An antibody Fv against a Corynebacterium helix-turn-helix protein

The surface covered by this antibody lay across several helices and adjoining loops of a DNA-binding helix-turn-helix protein from Corynebacterium. One side presented leucines beside a lysine, an arginine and a glutamine. The other was a helical face that began with glutamates and continued through small alanine, threonine and valine side chains. None of the binders was made or assayed, and all structures and effects on binding are predictions.

Target sequence: MDEQGIIPTLSLQQRMRIAREHLGLTQAKMARQIGISRATYASTEQGVRQPRPEELATLAAVTGISQHWLETGEMEKGEQ

Starting Fv: VH: EVTLKESGPALVKPTQTLTLTCTFSGFSQSVRFVVAGWIRQPPGKALEWLANIFSSDSKYYNPSLKNRLTISKDTSKNQVVLTMTNMDPVDTATYYCARYRYLSFAVWGQGTMVTVSS VL: DIQMTQSPSSLSASVGDRVTITCLASEDVEIFLAWYQQKPGKAPKLLIYAASKLQSGVPSRFSGSGSGTDYTLTISSLQPEDFATYYCQQNESPLSTFGGGTKVEIK

Structure prediction before any mutation:
Amino acid sequence: MDEQGIIPTLSLQQRMRIAREHLGLTQAKMARQIGISRATYASTEQGVRQPRPEELATLAAVTGISQHWLETGEMEKGEQ
Amino acid sequence: EVTLKESGPALVKPTQTLTLTCTFSGFSQSVRFVVAGWIRQPPGKALEWLANIFSSDSKYYNPSLKNRLTISKDTSKNQVVLTMTNMDPVDTATYYCARYRYLSFAVWGQGTMVTVSS
Amino acid sequence: DIQMTQSPSSLSASVGDRVTITCLASEDVEIFLAWYQQKPGKAPKLLIYAASKLQSGVPSRFSGSGSGTDYTLTISSLQPEDFATYYCQQNESPLSTFGGGTKVEIK
């Protein structure tokens, strides 16, 4: 089966969800680690609210996920 | 290869205010985006968490000490700062700063010994 | 406050022994559990994060397990350089708490 497929581009919200679920964290637990309300985090993951840069940095730090990848969807040069 | 270094006085008199700084090196980002904390250890005793500061500038303090502690960031100097008021001989300890990653304190400074005595 | 009870407070073992250290949380801390090693005169070093994940550069003889309130650090074959004090830490609440420590001495 040598059929070429499309590699879909992940949205920011999809990358946030992947990062959170990488450690099995609920939205409530992630919101607490970031220092925002669960409702605010949920609306951010739904795309209703845009995350602040500081919130993305905290999510990356908490999960150990690359901040560059979280922000852009791209692997940084020299990263794994 | 981020490194952290604590700075502050080695000797403080009782009732004085202690100010400690944690300087980040080998780190190209602003300390604004850092999640960090402070931990102390009295000689021969267990680690005791003091405070955390998040990238969102949310701050959390050990409840038994919260009226004495202030944590802040000085982005112009790439530092995280801890202030502890009304020092007492029982506060004699090694004070560490640490960078929070992976739900943990992943990188620690070497620590600075603070002695509180007359 | 979530309290962490670590046991034993100290132990002696021989090189090659399997060593087990336990940490009991007063509440469910899920994956918000870390283990640190501290050698005399040195800062603590992260060994295990998220209850069971091995930090980069830590030997594979170290492992973490457990869930809920009961957590275990295991050293599968104790080495001379493993003489140290070990601490668990919870971060489930925004308020962090360390265990009382376990001093491991080599016979």

Residues are numbered sequentially along each chain, not by an antibody scheme. Antibody residues are marked heavy or light, and all others belong to the target.

In the starting model, the light chain covered L23 and L25 and formed salt bridges with K29 and R32. Heavy CDR-H1 and CDR-H2 lay against E54, A57 and T58, while CDR-H3 paired its backbone with that of A61 and V62. A script chose the mutations, and each mutant was built on and compared with the working design, the best up to that point.

Heavy F33D, in CDR-H1, was predicted to improve binding. The phenylalanine had rested against P53, E54 and A57, whereas the aspartate kept only A57 of these and hydrogen-bonded to Q67. Nearby, heavy V35 reached A61, and heavy F54 gained contact with V62 and a backbone hydrogen bond to T58. The salt bridge from heavy R32 to E54 and the hydrogen bond from heavy S55 to T58 were lost. The small polar side chain may have helped both by finding a partner and by letting the loops resettle on the helix. This mutant became the working design.

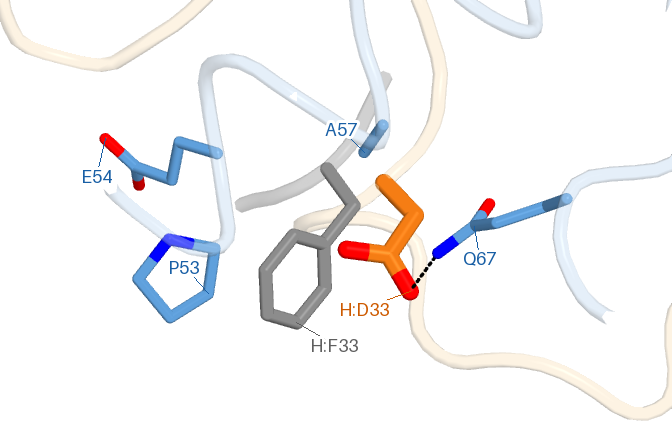
Heavy F33D beside P53, E54, A57 and Q67, with the old side chain in gray, the new one in orange and target residues in blue. These views use one predicted model apiece and draw its polar contacts as dashes; only those that persist from model to model count as bonds in the text.

Heavy R101Y, in CDR-H3, left the modelled interaction about as strong as before. The arginine had touched A61 and hydrogen-bonded to the backbone of G64, and the tyrosine lay against both without that bond. Heavy S58 and heavy Y60 picked up G35 and heavy Y102 bonded to H22, but heavy F54 left V62. The gains and losses apparently balanced, and the mutation was not kept.

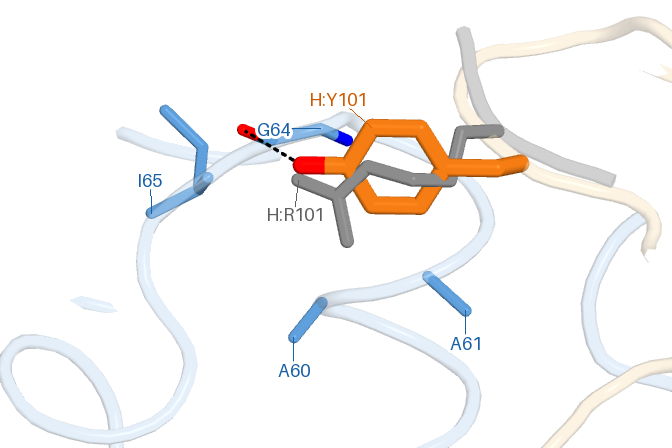
Heavy R101Y with target residues A60, A61, G64 and I65.

With heavy G26L + light E30W, the modelled interaction got much weaker. Heavy position 26, in CDR-H1, had no lasting contact in either form. In CDR-L1, the tryptophan still lay against K29 but could not replace the glutamate's salt bridge, and heavy F54 also lost its bond to T58 and its contact with V62. The missing charge pair is a plausible cause, although replacing a flexible glycine could also have strained CDR-H1. Both mutations were dropped.

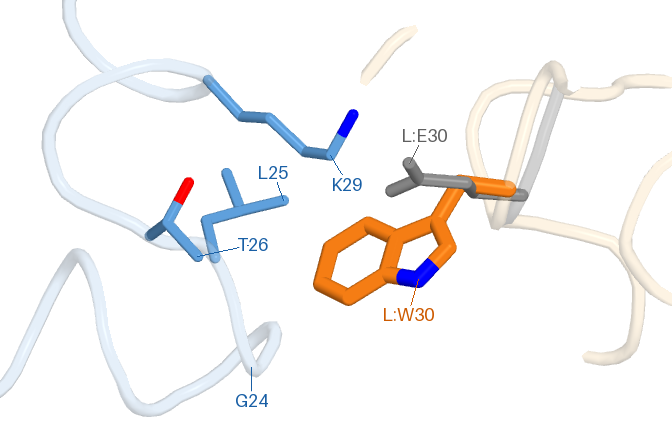
Light E30W with target residues G24, L25, T26 and K29.

Heavy F54I + heavy L103H was predicted to impair binding severely. The CDR-H2 phenylalanine had contacted Q33, T58 and V62, and the CDR-H3 leucine had sat against L23 and Q33 while its backbone bonded to V62. The mutant could not be placed reliably on the target, so its contacts are unknown. Removing an aromatic ring and making a leucine site polar probably disturbed the nonpolar centre of the interface, but the two effects could not be separated. The working design stayed as it was.

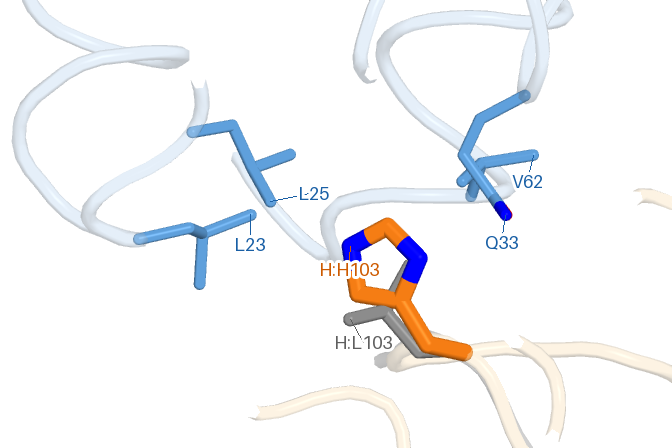
Heavy L103H with target residues L23, L25, Q33 and V62.

Heavy S55P, in CDR-H2, strengthened the modelled interaction. Where the serine had met only E54, the proline ring spanned E54, A57 and T58. Heavy S56 gained E54 and light K53 gained L23, while heavy V35 drew away from T58 and A61, and heavy F54 from Q33. A compact nonpolar ring seems to have suited this helical face, and proline may also have stiffened the loop. The mutation was carried forward.

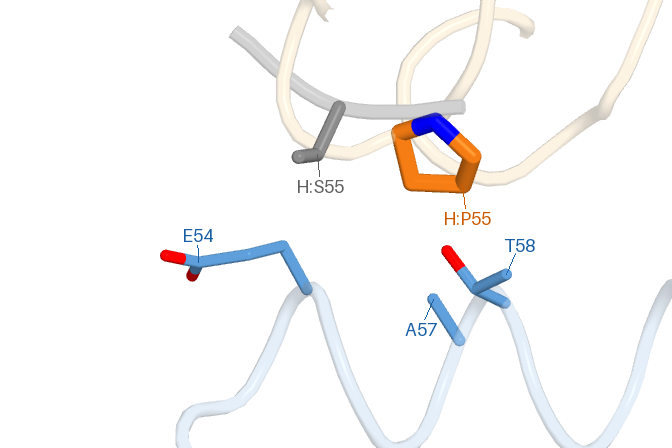
Heavy S55P with target residues E54, A57 and T58.

Light F32M + light E92T made little difference to predicted binding. In CDR-L1, methionine retained the phenylalanine's contacts with L25 and K29 but not Q33. In CDR-L3, threonine gave up the salt bridge to R32 and only grazed R32 and Q33. Heavy L103 regained Q33, and light I31 lost L25. The bridge to R32 thus appeared dispensable in this combination. Neither mutation was retained.

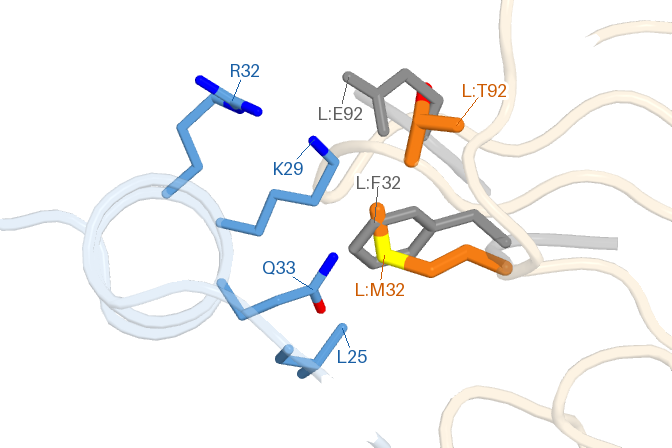
Light F32M + light E92T with target residues L25, K29, R32 and Q33.

Heavy V35I + heavy S56T was predicted to improve binding. The CDR-H1 valine had scarcely reached A61, and the isoleucine made steady contact with it. In CDR-H2, threonine added E55 to the serine's contact with E54. Heavy R101 and the backbone of heavy Y102 also engaged A61, while heavy Y100 lost V62 and heavy L103 lost L25. Each mutation added one carbon and may have filled a small gap, though neither was tried alone. Both entered the working design.

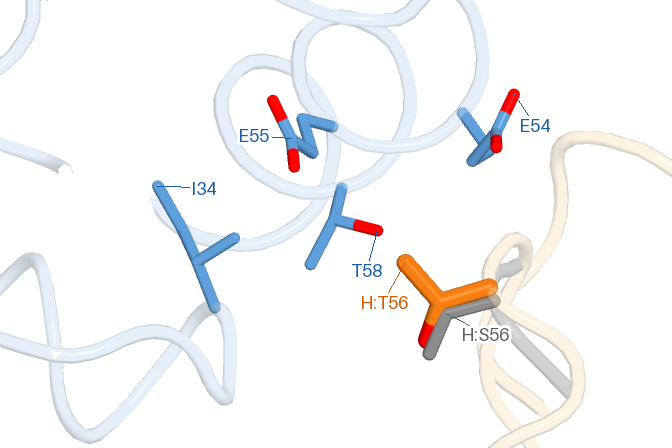
Heavy S56T with target residues I34, E54, E55 and T58.

After heavy D57N, predicted binding was essentially unchanged. This CDR-H2 position made no persistent contact as either the acid or the amide, which probably explains why its charge mattered little. The aspartate stayed.

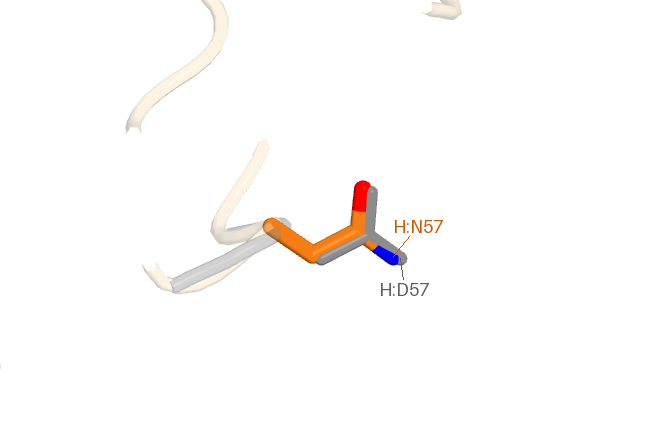
Heavy D57N, with no target residue near enough to be drawn.

Heavy I35W + light E30T greatly weakened the modelled interaction. The tryptophan spread over T58, A61 and V62, where isoleucine had met only A61, but heavy P55 lost E54 and heavy R101 lost A61. The threonine offered K29 a neutral hydrogen bond in place of a salt bridge. Crowding by the large ring, loss of the charge, or both could account for the result, and the mutant was discarded.

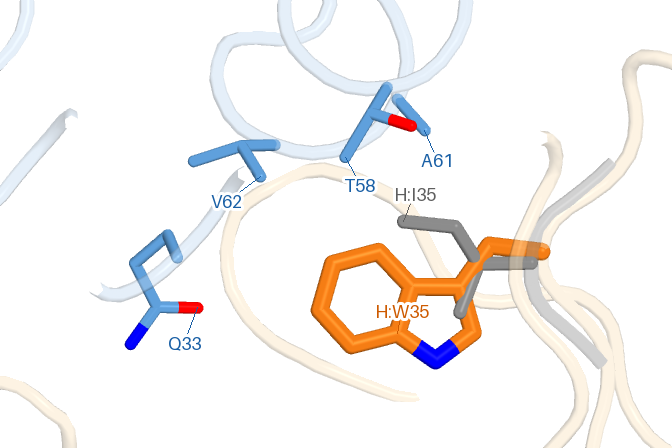
Heavy I35W with target residues Q33, T58, A61 and V62.

Light S93Y, in CDR-L3, was predicted to leave binding much the same. The serine had only brushed R32, and the tyrosine lay along R32 and Q33. That added surface may have been offset, since light N91 lost its backbone hydrogen bond to Q33 and heavy R101 its contact with A61. The mutation was set aside.

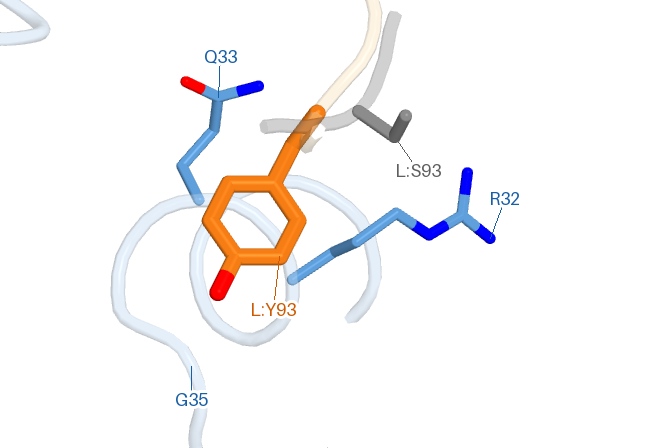
Light S93Y with target residues R32, Q33 and G35.

With heavy Y102F + light N91E, the modelled interaction held about level. In CDR-H3, phenylalanine kept the backbone bond to V62 and the contact with G64, added T63 and lost the backbone bond to A61. In CDR-L3, the backbone bond to Q33 gave way to a glancing contact. Heavy L103 gained L25, while heavy R101, light E30 and light F32 lost close packing with A61, K29 and Q33, respectively. The contacts do not explain why these losses cost so little. The pair was not adopted.

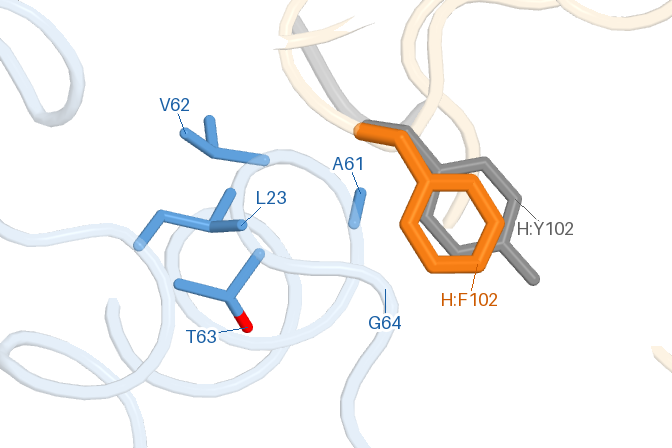
Heavy Y102F with target residues L23, A61, V62, T63 and G64.

Heavy I35T + light E30D was predicted to impair binding greatly. The smaller, polar threonine hardly reached T58 or A61, giving up the isoleucine's steady contact. Aspartate preserved the salt bridge to K29 but no longer lay against the lysine as glutamate had, and light E92 lost its own bridge to K29. Either side chain may have been too short for its site. Both mutations were rejected.

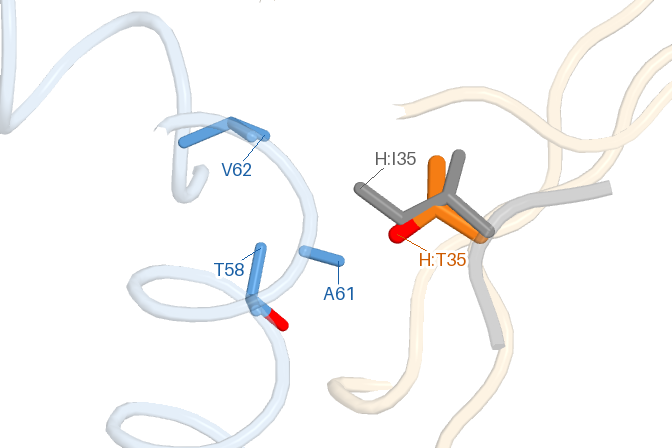
Heavy I35T with target residues T58, A61 and V62.

Heavy T56Y had no clear effect on predicted binding. The contacts of this CDR-H2 position moved from E54 and E55 to P53 and E54. Heavy Y100 gained V62, while light I31 lost L23 and light F32 lost K29. The site seemed to have room for a ring without benefiting from it, and threonine was kept.

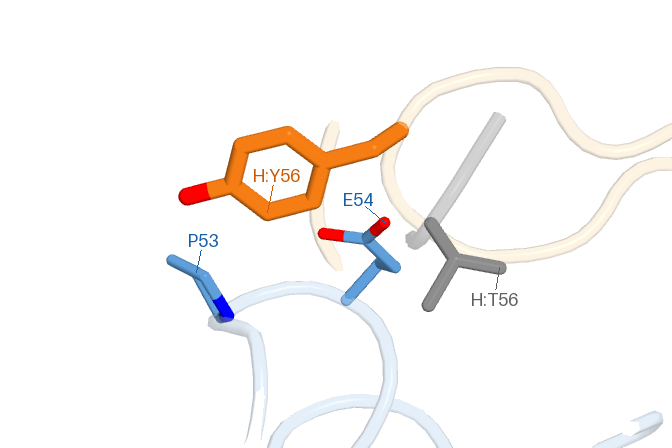
Heavy T56Y with target residues P53 and E54, the old binder laid onto the new pose.

For heavy F27Y + heavy Y100F, the modelled interaction was about the same. Heavy position 27, in CDR-H1, had no steady partner before or after. In CDR-H3, removing the tyrosine hydroxyl ended the hydrogen bond to Q33 and left a ring that just skimmed A61, suggesting that the bond had contributed little. The working design was unchanged.

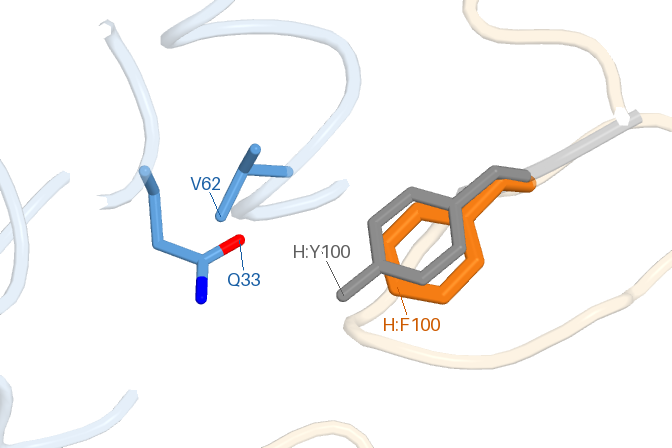
Heavy Y100F with target residues Q33 and V62.

Heavy S58K + heavy Y102R made the modelled interaction stronger. The CDR-H2 serine had made no regular contact, whereas the longer lysine lay against G35 and hydrogen-bonded to its backbone. In CDR-H3, arginine preserved the backbone bonds to A61 and V62 and the contact with G64, and added T63. Long hydrogen-bond donors may suit the exposed backbone around glycines, but neither mutation can be credited alone. Both were kept.

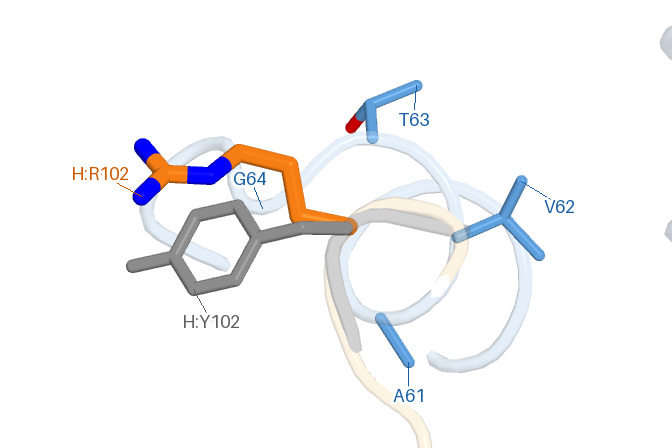
Heavy Y102R with target residues A61, V62, T63 and G64.

That mutant was the best design overall, with a confidently modelled interface and much better predicted binding than the starting Fv. It carried heavy F33D + V35I + S55P + S56T + S58K + Y102R, with the light chain unchanged.

Final Fv: VH: EVTLKESGPALVKPTQTLTLTCTFSGFSQSVRDVIAGWIRQPPGKALEWLANIFPTDKKYYNPSLKNRLTISKDTSKNQVVLTMTNMDPVDTATYYCARYRRLSFAVWGQGTMVTVSS VL: DIQMTQSPSSLSASVGDRVTITCLASEDVEIFLAWYQQKPGKAPKLLIYAASKLQSGVPSRFSGSGSGTDYTLTISSLQPEDFATYYCQQNESPLSTFGGGTKVEIK

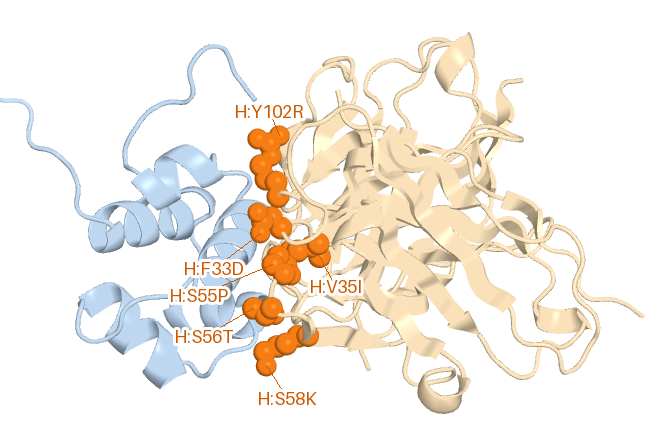
The whole final complex, with the target in pale blue, the binder in pale orange and side chains that differ from the start as orange spheres.

Along the helix from E54 to V62, the predictions favored compact side chains: proline at heavy 55, isoleucine and threonine together at heavy 35 and 56, and aspartate at heavy 33, within reach of Q67. They also favored long basic residues, introduced as a pair, at heavy 58 and 102 beside G35 and G64. The backbone bond from heavy 102 to V62 persisted with tyrosine, phenylalanine and arginine, which argues for preserving the shape of CDR-H3. On the light side, the favored model kept nonpolar light I31 and light F32 over L23 and L25, and a glutamate at light 30 against K29.

The predictions disfavored every mutant that replaced that glutamate, including those that also made heavy 35 bulky or polar, and the one that replaced heavy F54 and heavy L103. Because these changes came in pairs, the cautious choice is to keep the glutamate's length and charge, a medium aliphatic residue at heavy 35, the ring at heavy 54 and the leucine at heavy 103. New tyrosines at heavy 56, heavy 101 or light 93 changed the contacts without any predicted gain in binding.